Student: One loop of this target carries a lysine right beside a tyrosine, both within reach of an antibody Fv. The protein is a putative flagellar inner arm dynein light chain from Oxymonadida, possibly just one domain.

Target: MESSDAAEEAIFPVDDVRNSVKDVVVKTLENELYDHEKVPIWIETINSMVIKKLGALQTPFKYIVSTLIMEKKLANLHCSCSALWDNVNDGNLVHVWENKYIFCLATVFGTQL

Starting Fv: VH: EVQLVESGGGLVQPGGSLRLSCAASGFTLSDYDMSWVRQAPGKGLEWVATILSITGTTYYLDSVKGRFTISRDSSKNTLYLQMNSLRAEDTAVYYCAPDALYPDGYWGQGTLVTVSS VL: DIQMTQSPSSLSASVGDRVTITCKASQNVNKYHAWYQQKPGKAPKTLIYLADKLATGVPSRFSGSGSGTDFTLTISSLQPEDFATYFCLQSVSNTPTFGQGTKVEIK

In silico complex, binder last:
């Protein structure tokens, strides 16, 4: 066993992850109007900046970042996820963001190394 | 058929409070960004407040911030405007409607609020 | 705040006339612009959304055009039921603002 006798396992840092995701999404999108040609650039920016911020936390987690962006309209979207993982230490964060024009769903999963 | 019905208007003294309701039928109110718009007697239209459909984020006209609160109850399919610390300049007909970005241009018939000593 | 200025403030026209109303924004509002019709004693009705799209149930004699700062509402052949006041709106900002209105009277 690689751990000490004390409980050493990290817990998914949900508040730090939420703040990182919120900051990046707001910074990228808050002043934008919907533009389908910019969407791939926005997604790449959000994914890259979130991954960079999560890496800077220096936590013992593998992170997966998924970003969905849609033009805001009357649309039926249902999204769900499931994981077979460590229910105590692993976790996720789902952040829903909108302005008047754009809907953004950003999801981060973290599994302990 | 789609309907929006405002209620709760009336005569109130300066500094008083009123709660306006907007009951929606024929559509799901929480699918829309919803707004309150007012019109003083003989005047033009003035936007008052908006609540966004998904997160419930709210925006307000500067002159009503801190006094008015927009909210909704999805189980009753109803939009609300809580108006506190009312002033004479708040006298108007108050309408509810979906935000201007939607093809559905439904407006209620309005409810009159009169703020007078 | 973004100011919306309509021209003219009022006009008189005959049935069948082509009527044009303009709206100028103090800042770029992109396509996030709308037109409303209000008849005396009635609630407003949405005519045009996203600058140039007809709202549900609006007759095709109404059209909107423009982008950025200059917007136009056109009624291609004025009908007696088009006697009303018309308002423009910008909705690009978190604090939408209406124009002052244009009253259209039938001769």
């Amino acid at each position: 066993m690689e751990s000490s006798d004390a409980a050493e396992e990290a817990i998914f840092p949900v508040d730090d992850v939420r703040n990182s995701v919120k900051d990046v999404v707001v910074k990228t999108l808050e002043n934008e109007l919907y533009d389908h040609e910019k969407v791939p650039i926005w997604i790449e920016t959000i994914n890259s900046m979130v991954i960079k911020k999560l890496g800077a936390l220096q936590t013992p987690f593998k992170y997966i970042v998924s970003t969905l962006i849609m033009e805001k309209k009357l649309a039926n979207l249902h999204c769900s996820c499931s994981a077979l993982w460590d229910n105590v230490n692993d976790g996720n964060l789902v952040h829903v963001w909108e302005n008047k024009y754009i809907f953004c769903l950003a999801t981060v999963f973290g599994t302990q190394l | 058929e789609v309907q929006l019905v405002e209620s709760g208007g009336g005569l109130v003294q300066p500094g008083g409070s009123l709660r306006l309701s907007c009951a929606a039928s024929g559509f799901t109110l929480s699918d829309y960004d919803m707004s309150w718009v007012r019109q003083a007697p003989g005047k033009g239209l003035e936007w008052v407040a908006t609540i966004l459909s998904i997160t419930g984020t709210t925006y307000y006209l500067d002159s009503v911030k801190g006094r008015f609160t927009i909210s909704r109850d999805s189980s009753k399919n109803t939009l609300y405007l809580q108006m506190n610390s009312l002033r004479a300049e708040d006298t108007a007909v108050y309408y509810c409607a979906p935000d201007a970005l939607y093809p559905d241009g439904y407006w209620g018939q309005g409810t009159l609020v009169t703020v007078s000593s | 705040d973004i100011q919306m200025t309509q021209s003219p403030s009022s006009l008189s026209a005959s049935v069948g006339d082509r009527v044009t109303i303009t709206c100028k924004a103090s800042q770029n509002v992109n396509k996030y612009h709308a037109w409303y019709q209000q008849k005396p004693g009635k609630a407003p009705k949405t005519l045009i959304y996203l600058a140039d799209k007809l709202a549900t149930g609006v007759p095709s004699r109404f059209s909107g055009s423009g982008s950025g700062t200059d917007f136009t509402l056109t009624i291609s052949s004025l009908q007696p039921e088009d006697f009303a006041t018309y308002f423009c709106l910008q909705s690009v900002s978190n604090t939408p603002t209406f124009g002052q209105g244009t009253k259209v009277e039938i001769k």

Tutor: That lysine is K100, followed by Y101, numbering each chain sequentially. "Heavy" and "light" mark the antibody's residues; the rest belong to the target. All structures and binding effects here are computed, not measured in a laboratory. Each step is compared with the template, the best design so far.

Student: What do heavy D33->F and heavy D104->T do?

Tutor: The variant is predicted to bind more weakly, with no reliable pose. Heavy D33 in CDR-H1 forms a salt bridge with target K72, which phenylalanine cannot do. That may matter, though heavy D104, without steady contacts, changes too.

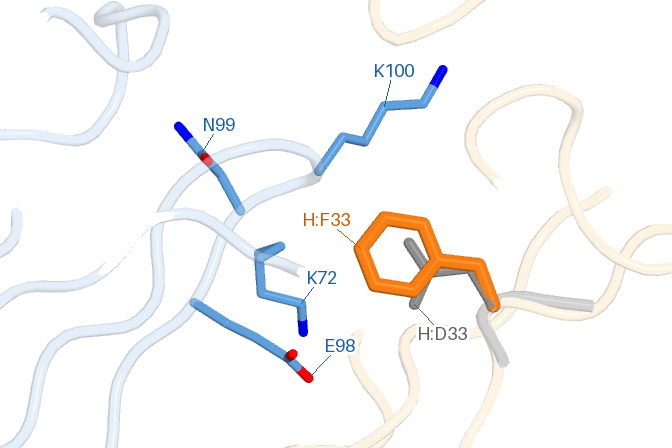
Heavy D33->F near target K72 and E98, with the old side chain gray, the new orange and the target blue. Dashes in these pictures mark polar contacts in a single prediction; the text goes by what most predictions agree on, which may be fewer bonds.

Student: And heavy D104->Q with light Y32->F?

Tutor: Predicted affinity is lower, and the placement is again uncertain. Light Y32 in CDR-L1 rests against target L33 and Y101; phenylalanine keeps the ring but drops the hydroxyl. Both steps remove heavy D104, so it could be a shared cause.

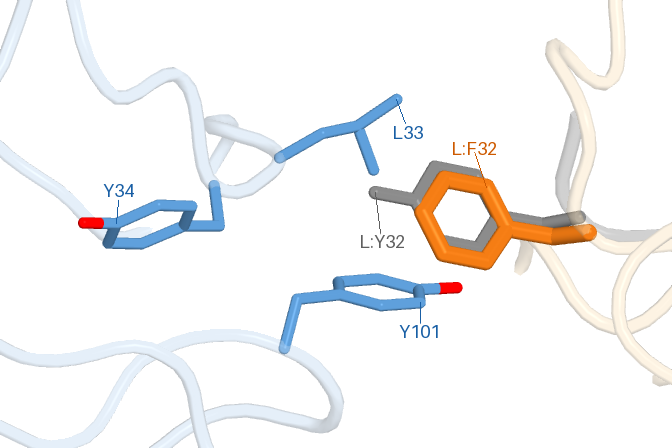
Light Y32->F near target L33 and Y101.

Student: Heavy Y32->P with heavy S53->E?

Tutor: Predicted binding is about the same. The proline grazes target L74. The glutamate adds faint contacts with K73 and L74 to serine's with K72 and E98, but forms no salt bridge.

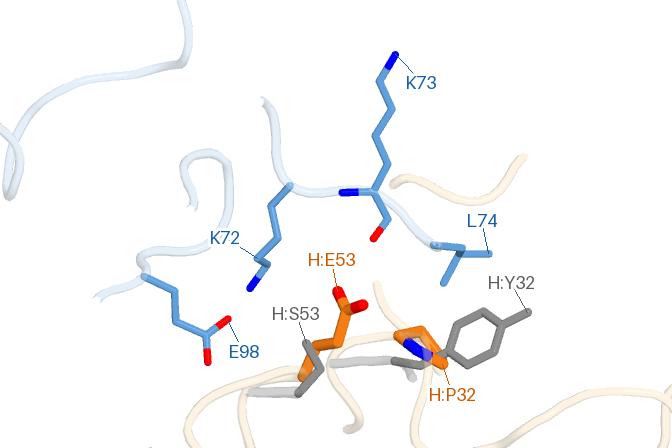
Heavy S53->E and Y32->P near target K72, K73, L74 and E98.

Student: What about heavy D31->T and light S91->M?

Tutor: The predicted effect is neutral. The threonine just brushes target L74. In CDR-L3, methionine loses serine's hydrogen bonds to K100 but keeps the backbone bond to Y101.

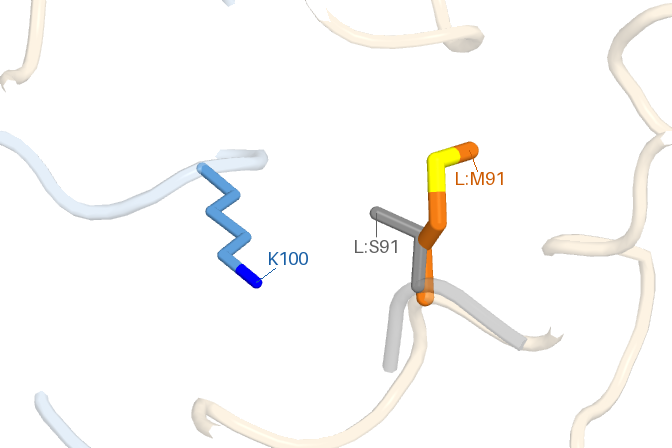
Light S91->M beside target K100.

Student: Light V92->P and light S93->P?

Tutor: This is predicted to bind far more tightly and becomes the template. Light P92 gives up valine's packing on target L33 and backbone bond to Y101. Light P93 trades a backbone bond to K100 for packing against N31, E32, L33 and N99. Elsewhere, light Y32 gains a hydrogen bond to E71, light S91 gains one to Y101, and heavy I54 meets K72. Prolines restrict the backbone, so together they may hold CDR-L3 in a fitting shape.

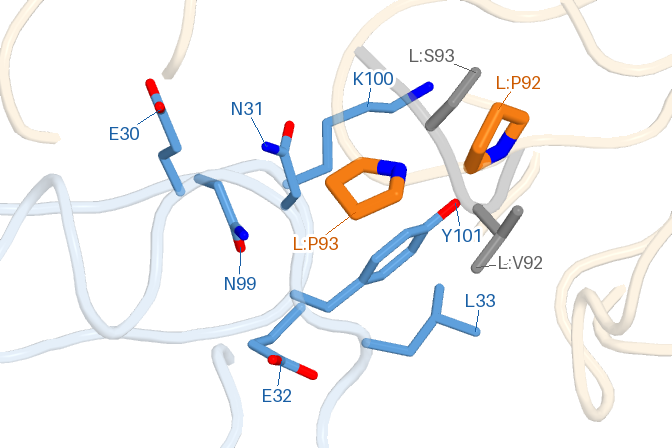
Light V92->P and S93->P by target E30 to L33 and N99 to Y101, with the old binder laid onto the new pose.

Student: Light P93->S with light N94->D?

Tutor: The modelled interaction gets weaker. Serine makes backbone bonds to target K100 and Y101 but loses proline's packing, and aspartate loses asparagine's hydrogen bond to N31. Heavy D99's salt bridge and a light S91 hydrogen bond, both to K100, also disappear.

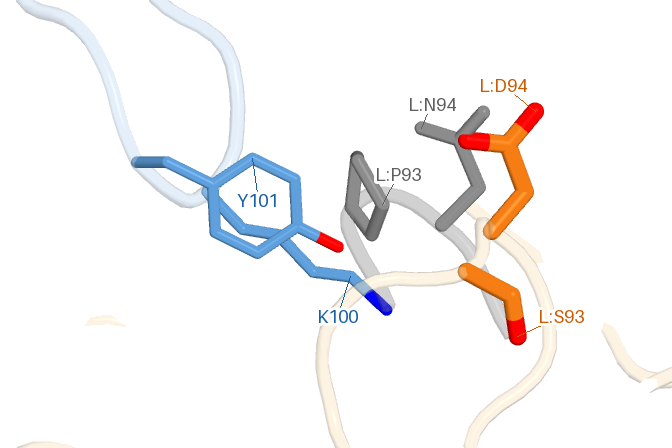
Light P93->S and N94->D near target K100 and Y101, with the old binder laid onto the new pose.

Student: Heavy Y102->F and light N94->T?

Tutor: Predicted affinity hardly moves. Heavy F102 in CDR-H3 loses tyrosine's contact with target L74, and threonine loses the bond to N31, suggesting neither is essential.

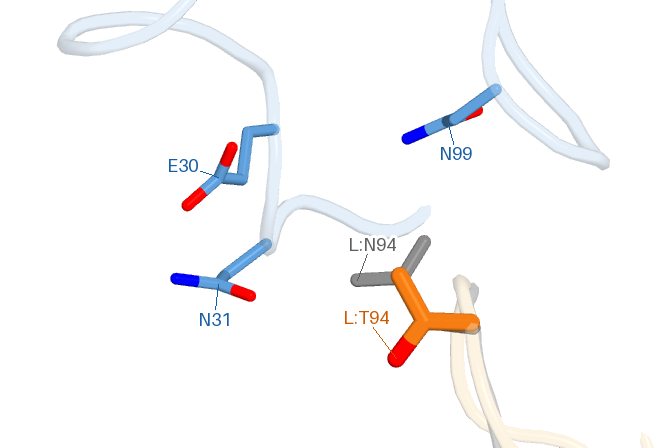
Light N94->T near target E30, N31 and N99.

Student: How do light N30->L and light P96->A fare?

Tutor: The pair is predicted to bind better and joins the template. Light position 30 still lies against target L33, now pairing two hydrophobic leucines. Alanine, like proline, only grazes K100, but may let CDR-L3 settle: light P92 and T95 gain backbone bonds to that lysine. Meanwhile heavy I54 loses K72, and heavy D99 loses its K100 salt bridge. Either replacement could drive the gain.

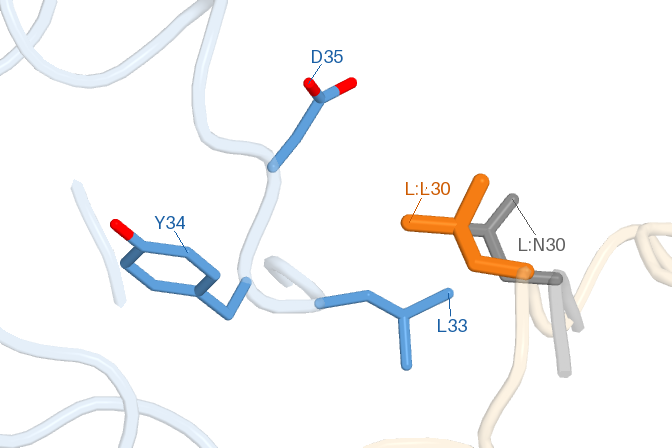
Light N30->L near target L33, Y34 and D35.

Student: Heavy L52->F with light N28->R?

Tutor: The predicted effect is negative. In CDR-H2, phenylalanine covers target E98, N99 and K100 just as leucine does, while arginine loses a faint touch on L33. The contacts don't explain the drop.

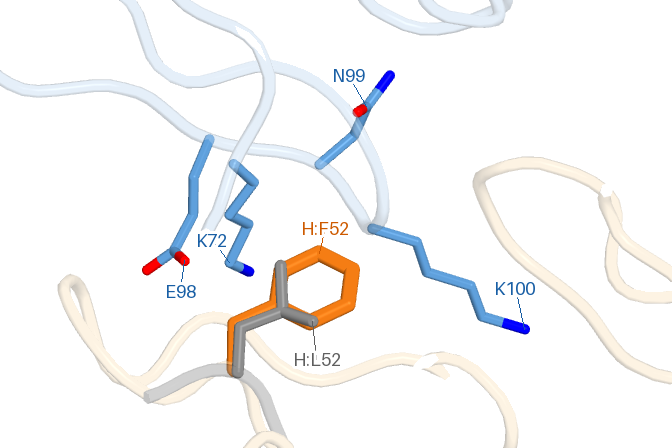
Heavy L52->F near target E98, N99 and K100.

Student: Heavy L29->I and heavy A100->L?

Tutor: The modelled interaction is essentially unchanged. Neither position steadily contacts the target before or after, although heavy D99 gains a salt bridge with K73.

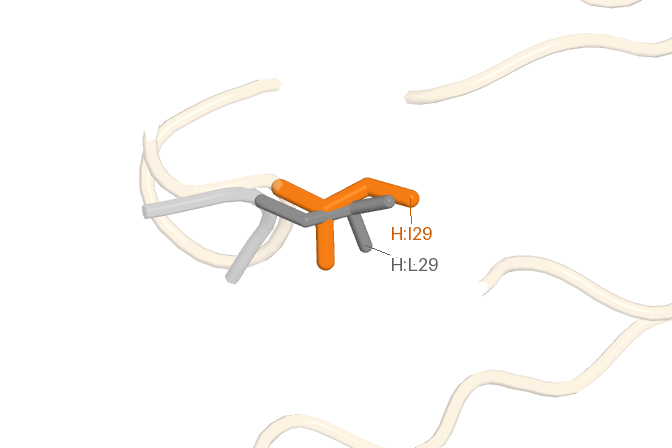
Heavy L29->I, with no target residue close enough to draw.

Student: And heavy L29->I with heavy D31->S?

Tutor: Predicted binding stays level. Isoleucine again makes no steady contact, and serine merely skims target L74, so this part of CDR-H1 seems peripheral.

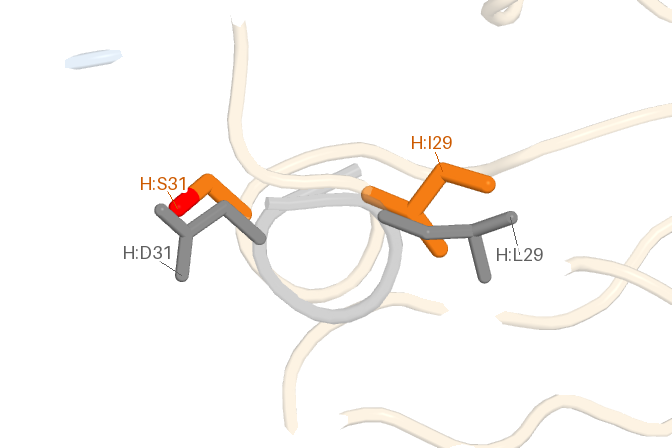
Heavy D31->S and L29->I, with no target residue close enough to draw.

Student: Heavy I54->D and light Y32->I?

Tutor: Predicted affinity is much lower, and no dependable pose emerges. Heavy I54 lies against target E98 and F103, so aspartate would put a negative charge beside a glutamate and a hydrophobic ring. Light I32 lacks tyrosine's ring against L33 and Y101 and its hydroxyl for E71. Both losses are plausible causes.

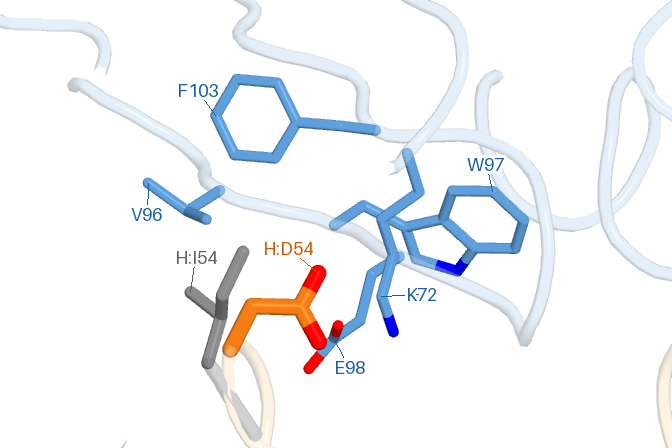
Heavy I54->D near target E98 and F103, with the variant laid onto the earlier design's pose.

Student: Light P93->S with light A96->D?

Tutor: Overall, the predicted effect is negligible. Serine swaps proline's packing for a backbone bond to target Y101, and light P92, N94 and T95 lose hydrogen bonds. However, light D96 and heavy D99 both gain salt bridges with K100, which may compensate. The template stays.

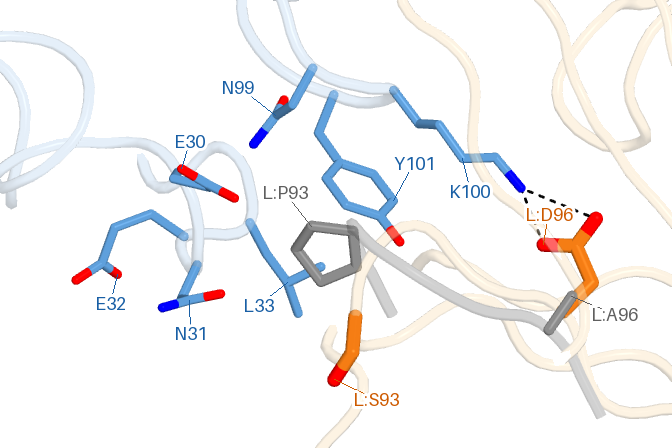
Light P93->S and A96->D by target E30 to L33 and N99 to Y101.

Student: Light P92->F with light P93->S?

Tutor: This is predicted to bind far worse, with no convincing placement. The template's prolines supply a backbone bond to target K100 and packing on N31, E32, L33 and Y101. Removing both may loosen the loop, and phenylalanine may be too bulky.

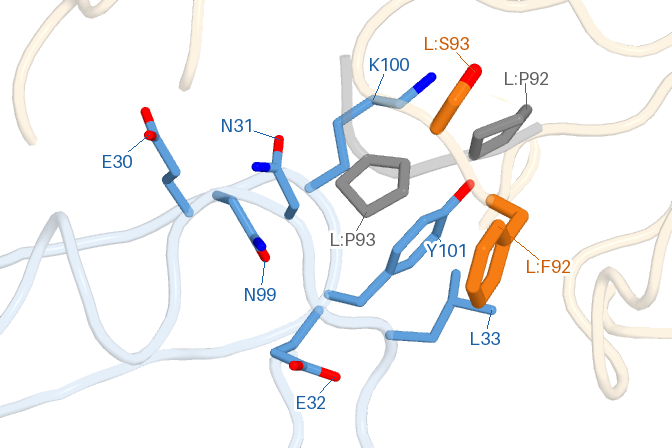
Light P92->F and P93->S by target E30 to L33 and N99 to Y101, with the variant laid onto the earlier design's pose.

Student: Heavy T55->A and light L30->F?

Tutor: The modelled interaction gets much weaker. Alanine keeps the backbone bond to target E98 but loses threonine's side-chain bond to it and the packing on V96. Phenylalanine retains L33 and also reaches D35. The threonine looks the likelier loss, but isn't isolated.

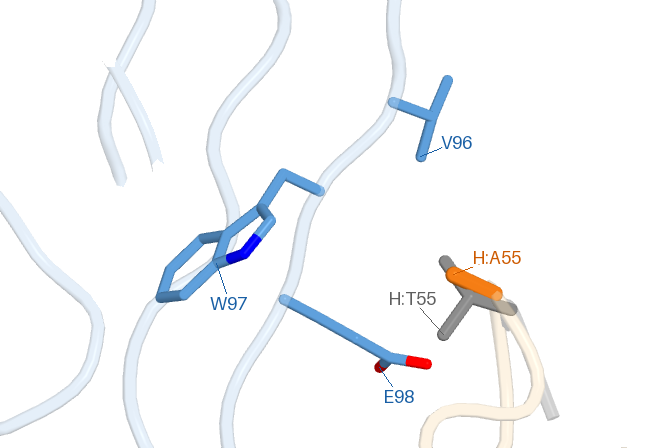
Heavy T55->A by target V96, W97 and E98.

Student: Heavy S53->E with heavy Y102->R?

Tutor: Predicted affinity is about equal. Glutamate, like serine, only brushes target K72 and E98, and arginine, like tyrosine here, finds no steady partner.

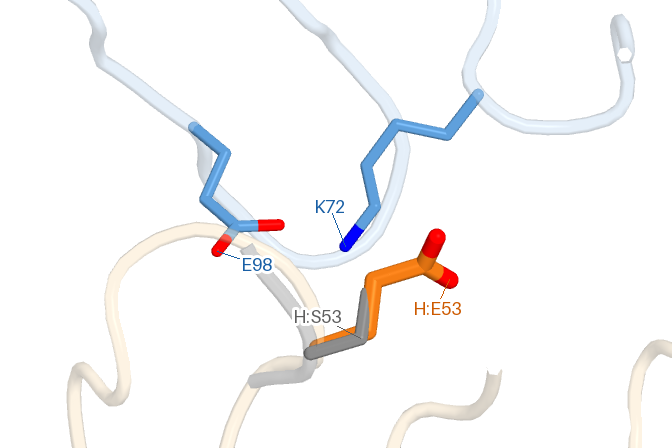
Heavy S53->E near target K72 and E98.

Student: Heavy T55->I and light P93->G?

Tutor: The design is predicted to bind more weakly. Isoleucine preserves the packing on target V96 and E98 but has no hydroxyl to bond with E98. Flexible glycine loses proline's packing, and light P92 loses its bond to K100. Either could contribute.

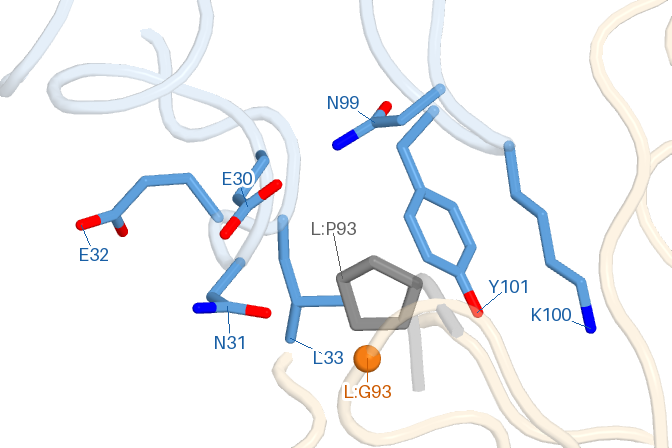
Light P93->G by target E30 to L33 and N99 to Y101.

Student: Which design comes out on top?

Tutor: The one carrying light N30->L, V92->P, S93->P and P96->A. It is predicted to bind far more tightly than the start, with a moderately confident interface.

Final Fv: VH: EVQLVESGGGLVQPGGSLRLSCAASGFTLSDYDMSWVRQAPGKGLEWVATILSITGTTYYLDSVKGRFTISRDSSKNTLYLQMNSLRAEDTAVYYCAPDALYPDGYWGQGTLVTVSS VL: DIQMTQSPSSLSASVGDRVTITCKASQNVLKYHAWYQQKPGKAPKTLIYLADKLATGVPSRFSGSGSGTDFTLTISSLQPEDFATYFCLQSPPNTATFGQGTKVEIK

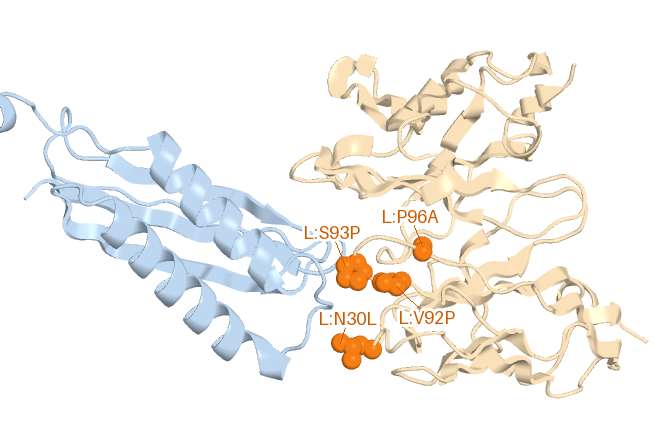
The final complex, target pale blue and binder pale orange, with side chains that differ from the start as orange spheres.

Student: So what does this target want from a binder?

Tutor: The predictions favor a CDR-L3 with prolines at light 92 and 93, packing against target N31 to L33 and hydrogen bonding to K100 and Y101. Leucine at light 30 suits L33, tyrosine at light 32 serves L33, Y101 and E71, and light K31 pairs with E71. Along the target's V96 to E98 strand, they favor aliphatic side chains at heavy 52 and 54 and threonine's hydroxyl at heavy 55, with heavy D33 facing K72. Heavy 29, 31, 53 and 102 seem tolerant.

Because replacements come in pairs, individual roles remain inferences. The predictions argue against removing both prolines, putting an acid at heavy 54, enlarging heavy 52, or giving up heavy D33, heavy D104, heavy T55 or light Y32.